Researcher: The target is a bacterial GIY-YIG domain-containing protein: MHFAYMVRCSDNSLYSGYTKGNGPEKRIEMHNRGIGSKYTRARLPVKLVYFEKFQSKSEAMKREYAFKKLNKKQKEKLVKEFGME

The starting binder is a nanobody, numbered sequentially along its chain: QVQLVESGGGLVQPGGSLRLSCVDSRSLSSVIQINWYRQAPGKERELVAALYGRSLTYYADSVKGRFTISRDNAKNTVYLQMRDLKPEDTAVYYCNLQYRYSYGEDPWGQGTQVTVSS

A model of the two together, with the target as the first chain:
């Protein structure tokens, strides 16, 4: 499966990304090891707070790109309705 | 094994309305996202409406203002209300439910045909 996800960073910001596998947890582990991204490396620890799953990489990446277009209020509403936090 | 059943499609004149239903044998209480897709002959499947959690919605530009997605948890049913239907809305419509606890592929139903013609 392919995943578009958001993590909560230590500064309370949200970071969105894409990953493939049996869930987004392996990618979150990479972020927390400092090998995920420059943005999250400066804002550790991060925790998974939102995800959507897709059968294709292109759908997941398109959705991940759409997350980067959302304002903070819209992203926080997604996270709140998802209920992982 | 198919656990989703879409219904409510049919033949309708341009400008008409239909309400599609999607029933799942599983409880909606753990459903975190509801999607309505459509697929016209010879075209790729496209997302037309989504409901994230209880209240945050998305609509494709082609249906915005005409389609309304909703859910009734007591009946384990999700809906797509379609108004002001156009010939370009002709397609098989599918619902897809994403569950918080599942990272695997969710099954698809058979879909329901919507045909808009004069």
């Amino acid at each position: 499966m392919h995943f578009a996800y958001m993590v909560r960073c230590s500064d309370n910001s949200l970071y969105s990304g894409y990953t493939k596998g049996n869930g987004p947890e392996k990618r979150i582990e990479m972020h927390n090891r400092g090998i995920g991204s420059k943005y999250t490396r400066a804002r550790l620890p991060v925790k998974l707070v939102y995800f959507e799953k897709f059968q294709s990489k292109s759908e997941a990446m398109k959705r991940e790109y759409a997350f980067k277009k959302l304002n903070k209020k819209q992203k926080e509403k997604l996270v709140k309705e998802f209920g992982m936090e | 094994q198919v656990q989703l059943v879409e219904s409510g499609g049919g033949l309708v004149q341009p400008g008409g309305s239909l309400r599609l239903s999607c029933v799942d044998s599983r409880s909606l209480s753990s459903v975190i996202q509801i999607n309505w897709y459509r697929q016209a002959p010879g075209k790729e499947r496209e997302l037309v409406a989504a409901l994230y959690g209880r209240s945050l919605t998305y609509y494709a530009d082609s249906v915005k203002g005409r389609f309304t997605i909703s859910r009734d948890n007591a009946k384990n049913t999700v809906y797509l209300q379609m108004r002001d239907l156009k010939p370009e809305d002709t397609a098989v419509y599918y619902c897809n439910l994403q569950y918080r606890y599942s990272y695997g592929e969710d099954p698809w139903g058979q879909g329901t045909q919507v045909t808009v013609s004069s």

Modeller: Every structure and binding effect discussed here is predicted by computation, not measured.

Researcher: What does L56D do in the binder's CDR2?

Modeller: It scores about level with the starting design, which stays the running best. Leucine packs against target K77 and L78. Aspartate keeps the L78 contact and forms a salt bridge with target R63. Elsewhere, binder R54 gains packing against target E81, while binder E105 loses its hydrogen bond to target Q55. The gains and losses may simply cancel.

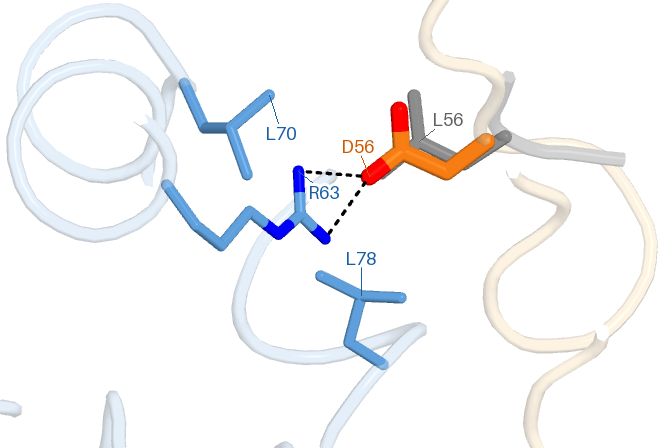
L56D near target R63, L70 and L78, with the old binder laid onto the new pose, the old side chain gray, the new one orange and target residues blue. Throughout, dashed lines are the polar contacts of just the one model drawn; the text counts only contacts that most of the models share.

Researcher: What about L56I+Q98L, in CDR2 and CDR3?

Modeller: This mutant scores below the running best. It has no reliable pose, so its new contacts are unknown. Binder Q98 normally hydrogen-bonds to the backbone of target K53, which a leucine side chain cannot do. Isoleucine's branching could also disturb the packing against target K77 and L78.

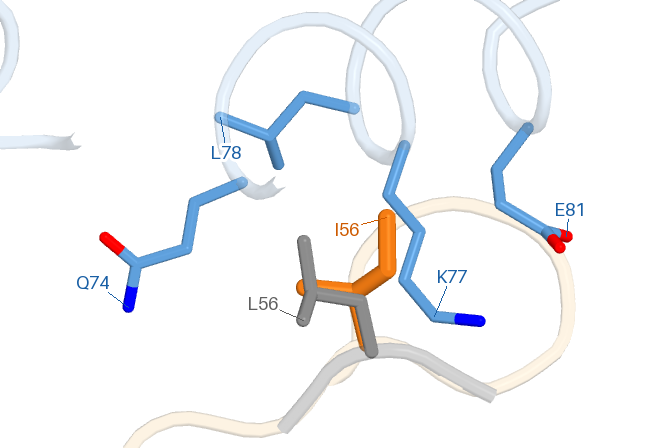
L56I laid onto the earlier pose, beside target Q74, K77, L78 and E81.

Researcher: And Y52D+R54H, both in CDR2?

Modeller: The pair is expected to reduce affinity. Binder Y52 rests against target E52, R63 and L78, and binder R54 hydrogen-bonds through its backbone to target E81. The mutant cannot be placed with confidence, but aspartate would remove a broad aromatic surface and put negative charge near target E52. The histidine's share is unclear.

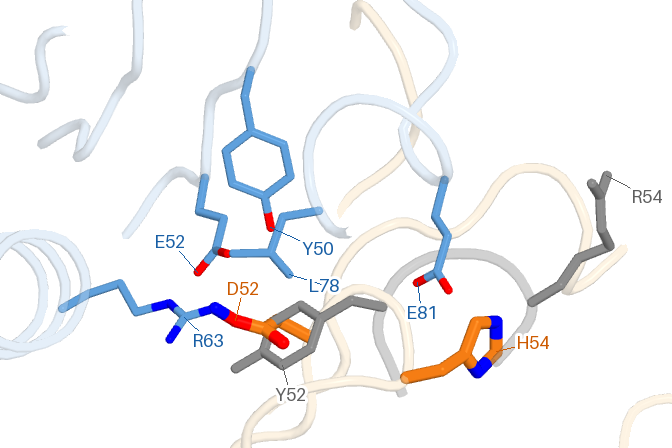
Y52D+R54H with target Y50, E52, R63, L78 and E81.

Researcher: How does G53K+L56Y fare in the same loop?

Modeller: It is computed to be unfavorable. Binder G53 only grazes target E81, while binder L56 lies against target K77 and L78. Both edits add bulk, so crowding is plausible, though there is no dependable structure to show it.

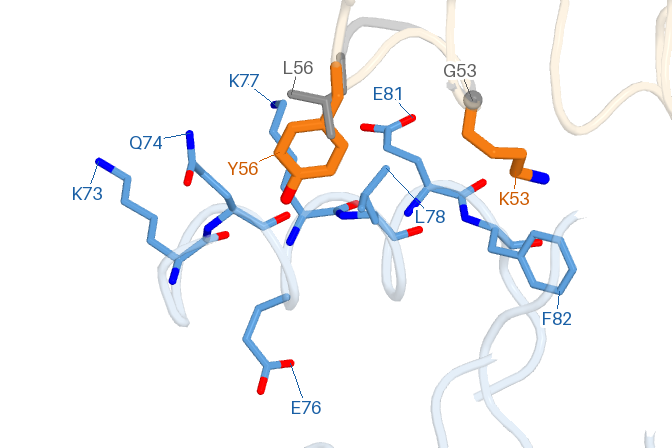
G53K+L56Y laid onto the earlier pose, with target residues including K77, L78, E81 and F82.

Researcher: What happens with S55K+Q98L?

Modeller: That combination scores below the running best. In CDR2, binder S55 hydrogen-bonds to both K77 and E81 of the target. Lysine would bring a long, positive side chain next to target K77, while Q98L again removes a polar partner for target K53. The pose is uncertain, and either edit could be responsible.

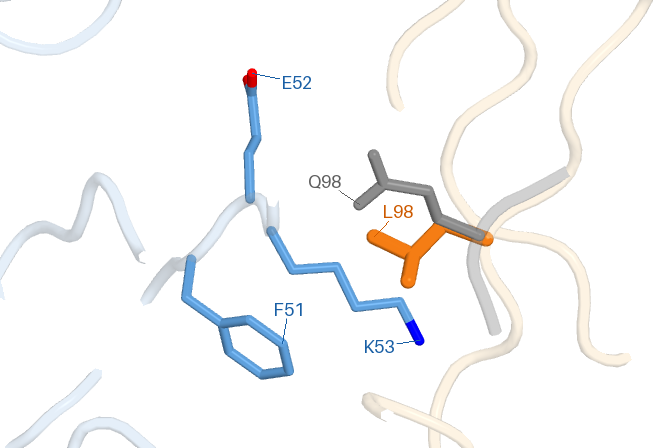
Q98L laid onto the earlier pose, near target F51, E52 and K53.

Researcher: And S55R alone?

Modeller: Affinity is expected to fall, and no convincing pose emerges. Arginine could in principle pair with target E81, but it shares its charge with target K77. A small hydroxyl that both donates and accepts hydrogen bonds probably suits this mixed pair better.

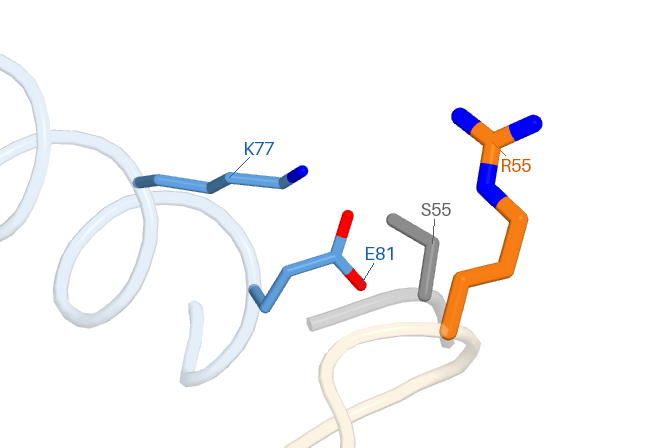
S55R beside target K77 and E81.

Researcher: What does I32T do in CDR1?

Modeller: It scores above the starting design and becomes the running best. Threonine packs against target F82, as isoleucine does, and binder R100 gains a contact with target G83. A smaller, more polar side chain that keeps the branched shape may let the neighboring loops settle differently, though the contacts do not establish why it helps.

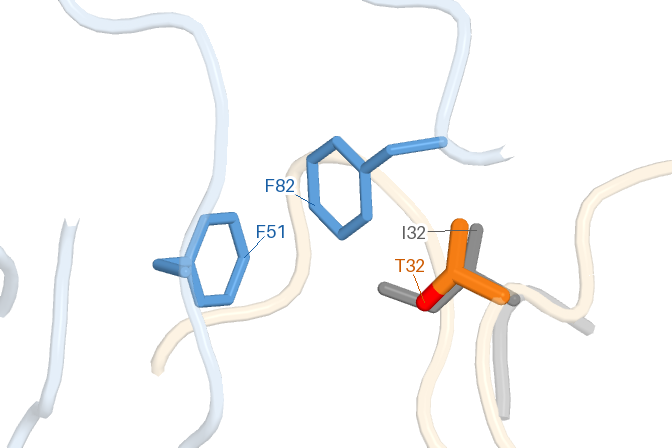
I32T with target F51 and F82.

Researcher: With I32T carried forward, what about G53R?

Modeller: It scores far below the running best. The binder's glycine makes only glancing contact with target E81, and the arginine mutant has no trustworthy placement. With so little direct contact to lose, I infer that CDR2 needs glycine's small size or backbone freedom here.

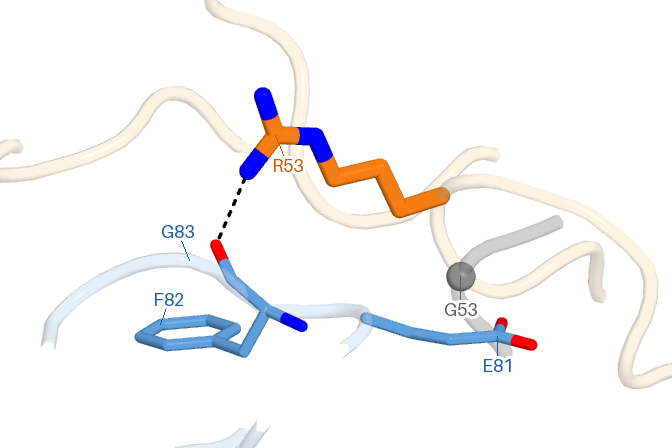
G53R near target E81, F82 and G83.

Researcher: How about Q98L+D106G, both in CDR3?

Modeller: This is computed to be strongly unfavorable. Both original residues hold target K53: binder Q98 packs against it and bonds to its backbone, and binder D106 forms a salt bridge with it. The new arrangement is unresolved, but neither replacement side chain can supply those polar interactions, and glycine may also loosen the loop.

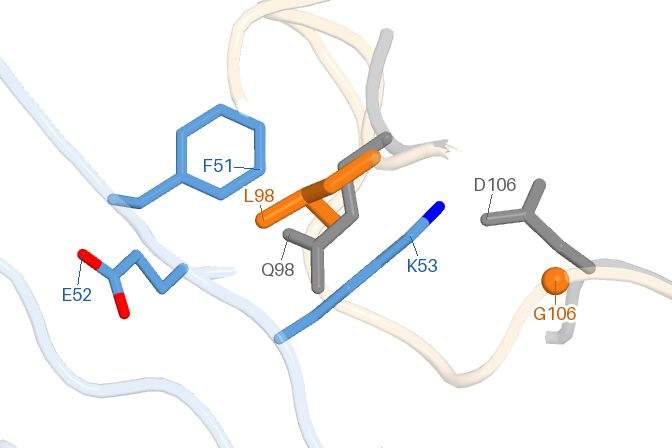
Q98L+D106G laid onto the earlier pose, beside target F51, E52 and K53.

Researcher: What is the prediction for S55K+S102A?

Modeller: A large drop in affinity is expected. Binder S102, in CDR3, hydrogen-bonds to target K53 through both backbone and side chain, and alanine lacks the hydroxyl. S55K meanwhile replaces the serine that links target K77 and E81. Two polar sites may suffer together, but without a credible pose their roles remain inferred.

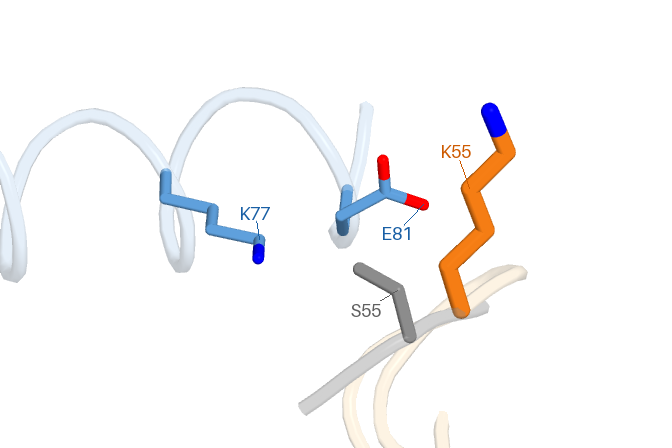
S55K with target K77 and E81.

Researcher: And Y103K in CDR3?

Modeller: It scores below the running best. The tyrosine covers target F3, N22, G23, P24, E25 and F51, and hydrogen-bonds to E25. Lysine still lies against target F3, P24 and F51 and makes a salt bridge with E25, but no longer reaches N22 or G23. Binder R100 also loses target G83. The new charge pair apparently does not repay the lost packing.

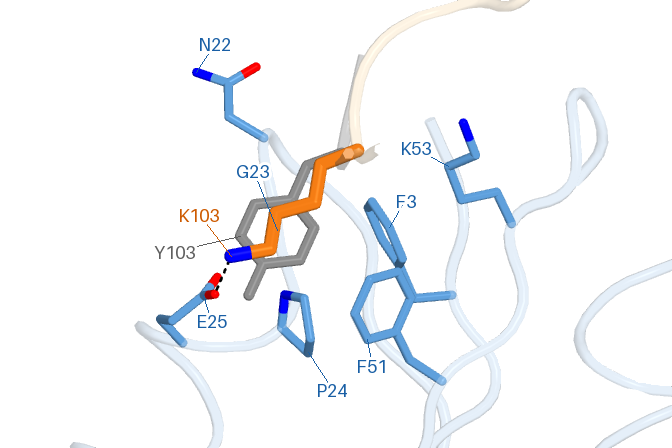
Y103K among target F3, N22, G23, P24, E25 and F51.

Researcher: What comes of T32I+Y101G?

Modeller: The mutant scores far below the running best, with no clear binding pose. T32I undoes the earlier gain beside target F82, and Y101G removes a CDR3 ring that rests on target M84. The starting design holds a pose with I32, so the glycine probably contributes, perhaps by making the loop more flexible.

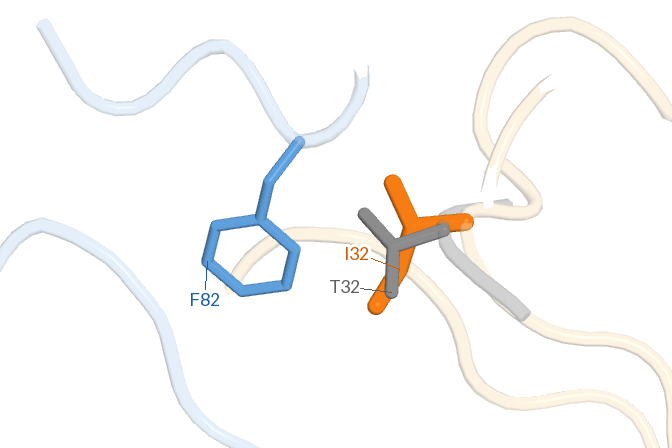
T32I beside target F82.

Researcher: How does S55Y+Y103M compare?

Modeller: It is expected to reduce affinity sharply. A bulky ring replaces the small serine at target K77 and E81, and methionine cannot reproduce the hydrogen bond from binder Y103 to target E25. Either could matter, and the modelled complex is too uncertain to separate them.

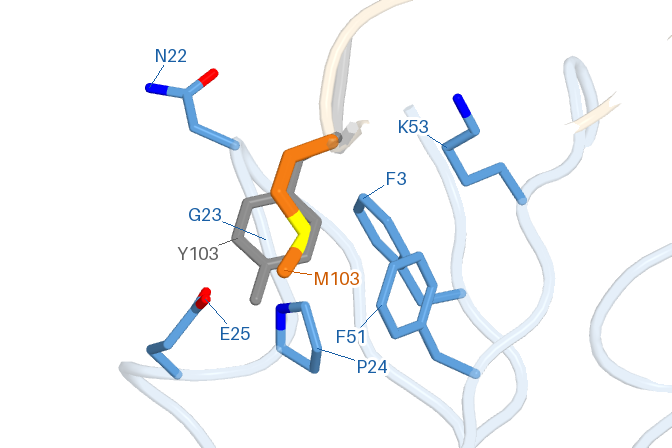
Y103M with target F3, P24, E25 and F51.

Researcher: What about Q33Y+S102D, in CDR1 and CDR3?

Modeller: Together they are computed to be highly unfavorable. Binder Q33 sits against target E52, and binder S102 hydrogen-bonds to target K53. Aspartate looks like a natural partner for that lysine, yet no reliable pose supports the pairing. Its geometry may be unsuitable, or the tyrosine may be too large.

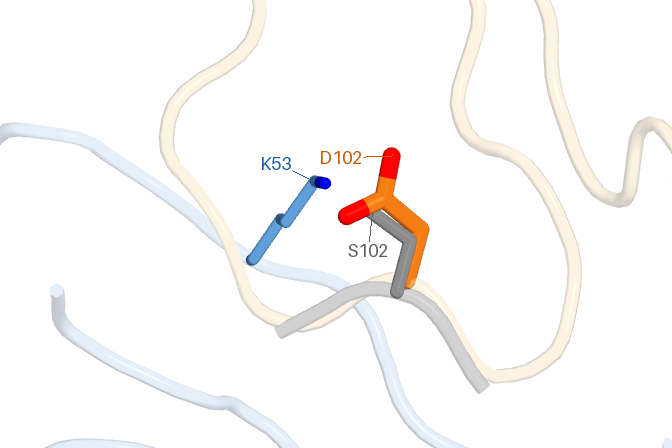
S102D beside target K53.

Researcher: And E105F in CDR3?

Modeller: Predicted affinity is essentially unchanged, so the running best stays as it is. Glutamate hydrogen-bonds to target Q55, whereas phenylalanine packs against it. This position seems to tolerate trading a polar contact for a nonpolar one.

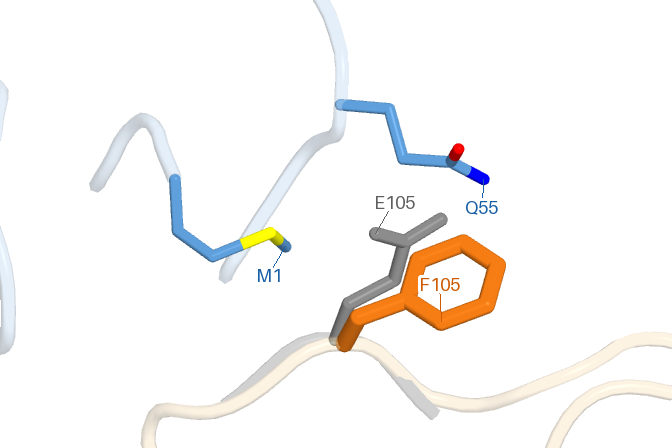
E105F near target M1 and Q55.

Researcher: What does S55D do?

Modeller: It scores below the running best. Aspartate forms a salt bridge with target K77 but loses serine's hydrogen bond to target E81, which it may repel. Both charges now fare worse at binder position 55, suggesting that a small neutral group best serves these oppositely charged neighbors.

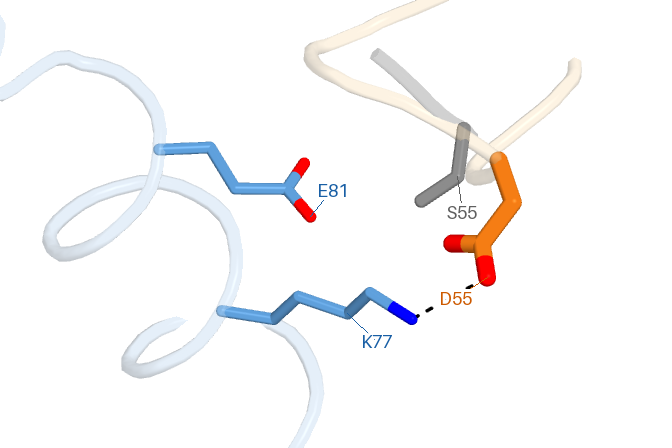
S55D with target K77 and E81.

Researcher: How about L28I+Y99D, in CDR1 and CDR3?

Modeller: The pair is expected to enhance affinity, and both edits join I32T in the running best. Binder position 28 has no lasting target contact before or after, and position 99 only brushes target F51 either way. Binder Y101 even loses its packing against target M84. The contacts do not explain this gain, and neither edit can be credited alone.

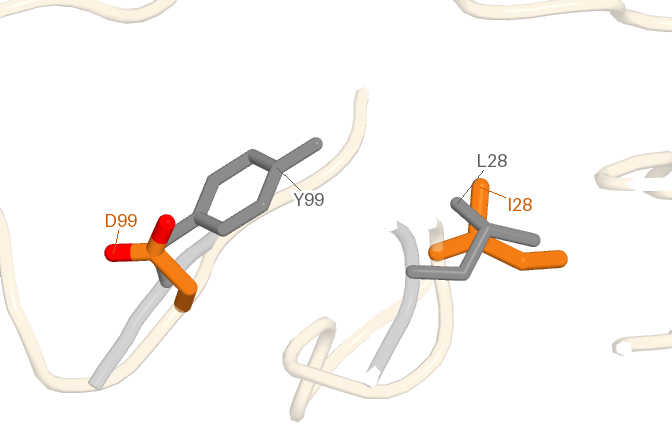
L28I+Y99D, with no target residue close enough to be drawn.

Researcher: What happens with Y103R+E105Y in CDR3?

Modeller: It scores above the running best and replaces it. Arginine retains packing against target F3, N22, P24 and F51, and makes a salt bridge with target E25 in place of tyrosine's hydrogen bond. Its flat, charged end may substitute for a ring better than lysine's does. Binder Y105 only skims target M1 and Q55, giving up glutamate's hydrogen bond and packing with Q55.

The changes spread further. Binder Q33 gains a hydrogen bond to the backbone of target K53, and binder framework residue Y37 now packs against and hydrogen-bonds to target E59. Meanwhile, binder Y52 loses target L78, binder Q98 loses its bond to the target K53 backbone, and binder R100 loses target G83. The benefit could come from either edit or their combination.

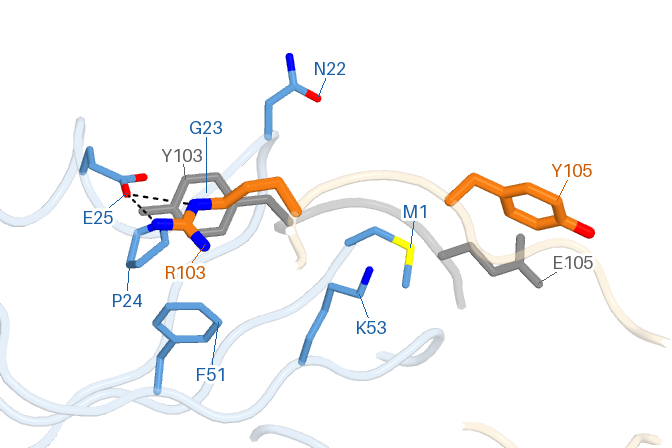
Y103R+E105Y with target M1, N22, P24, E25 and F51.

Researcher: Which design is best overall?

Modeller: The one carrying L28I+I32T+Y99D+Y103R+E105Y. It scores far above the start, and its interface is predicted with moderate confidence.

Its sequence is: QVQLVESGGGLVQPGGSLRLSCVDSRSISSVTQINWYRQAPGKERELVAALYGRSLTYYADSVKGRFTISRDNAKNTVYLQMRDLKPEDTAVYYCNLQDRYSRGYDPWGQGTQVTVSS

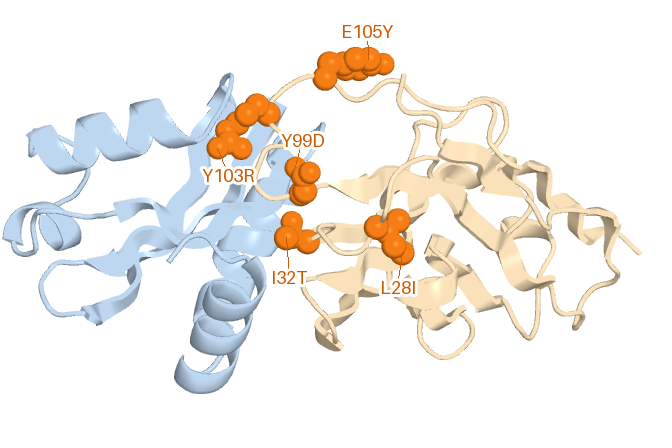
The whole final complex, with the target pale blue, the binder pale orange and side chains that differ from the start as orange spheres.

Researcher: So what does this target want from a binder?

Modeller: The predictions favor a largely polar grip around target K53. Binder D106 supplies a salt bridge, Q33, Q98 and the G104 backbone supply hydrogen bonds, and S102 packs alongside. At binder position 103, they favor a large side chain that covers target F3, N22, P24 and F51 while bonding to E25: tyrosine, or arginine when accompanied by Y105.

In the binder's CDR2, the favored pattern keeps aromatic Y52 against target E52 and R63, glycine at 53, the R54 backbone bonded to target E81, and small, neutral S55 at target K77. Binder L56 covers target L70 and L78, although aspartate there scores about the same in the starting design. At target F82, threonine is preferred to isoleucine at binder position 32, with binder R100 adding packing and a hydrogen bond. The binder's framework aromatics Y37 and W108 extend the interface to target E59 and Q55, respectively.

The predictions argue against charge or bulk at binder position 55, long side chains at 53 and lysine alone at 103. They also disfavor removing the polar partners of target K53, though that evidence comes only from paired edits. A new salt bridge is not enough by itself, so weigh it against the packing and hydrogen bonds it displaces.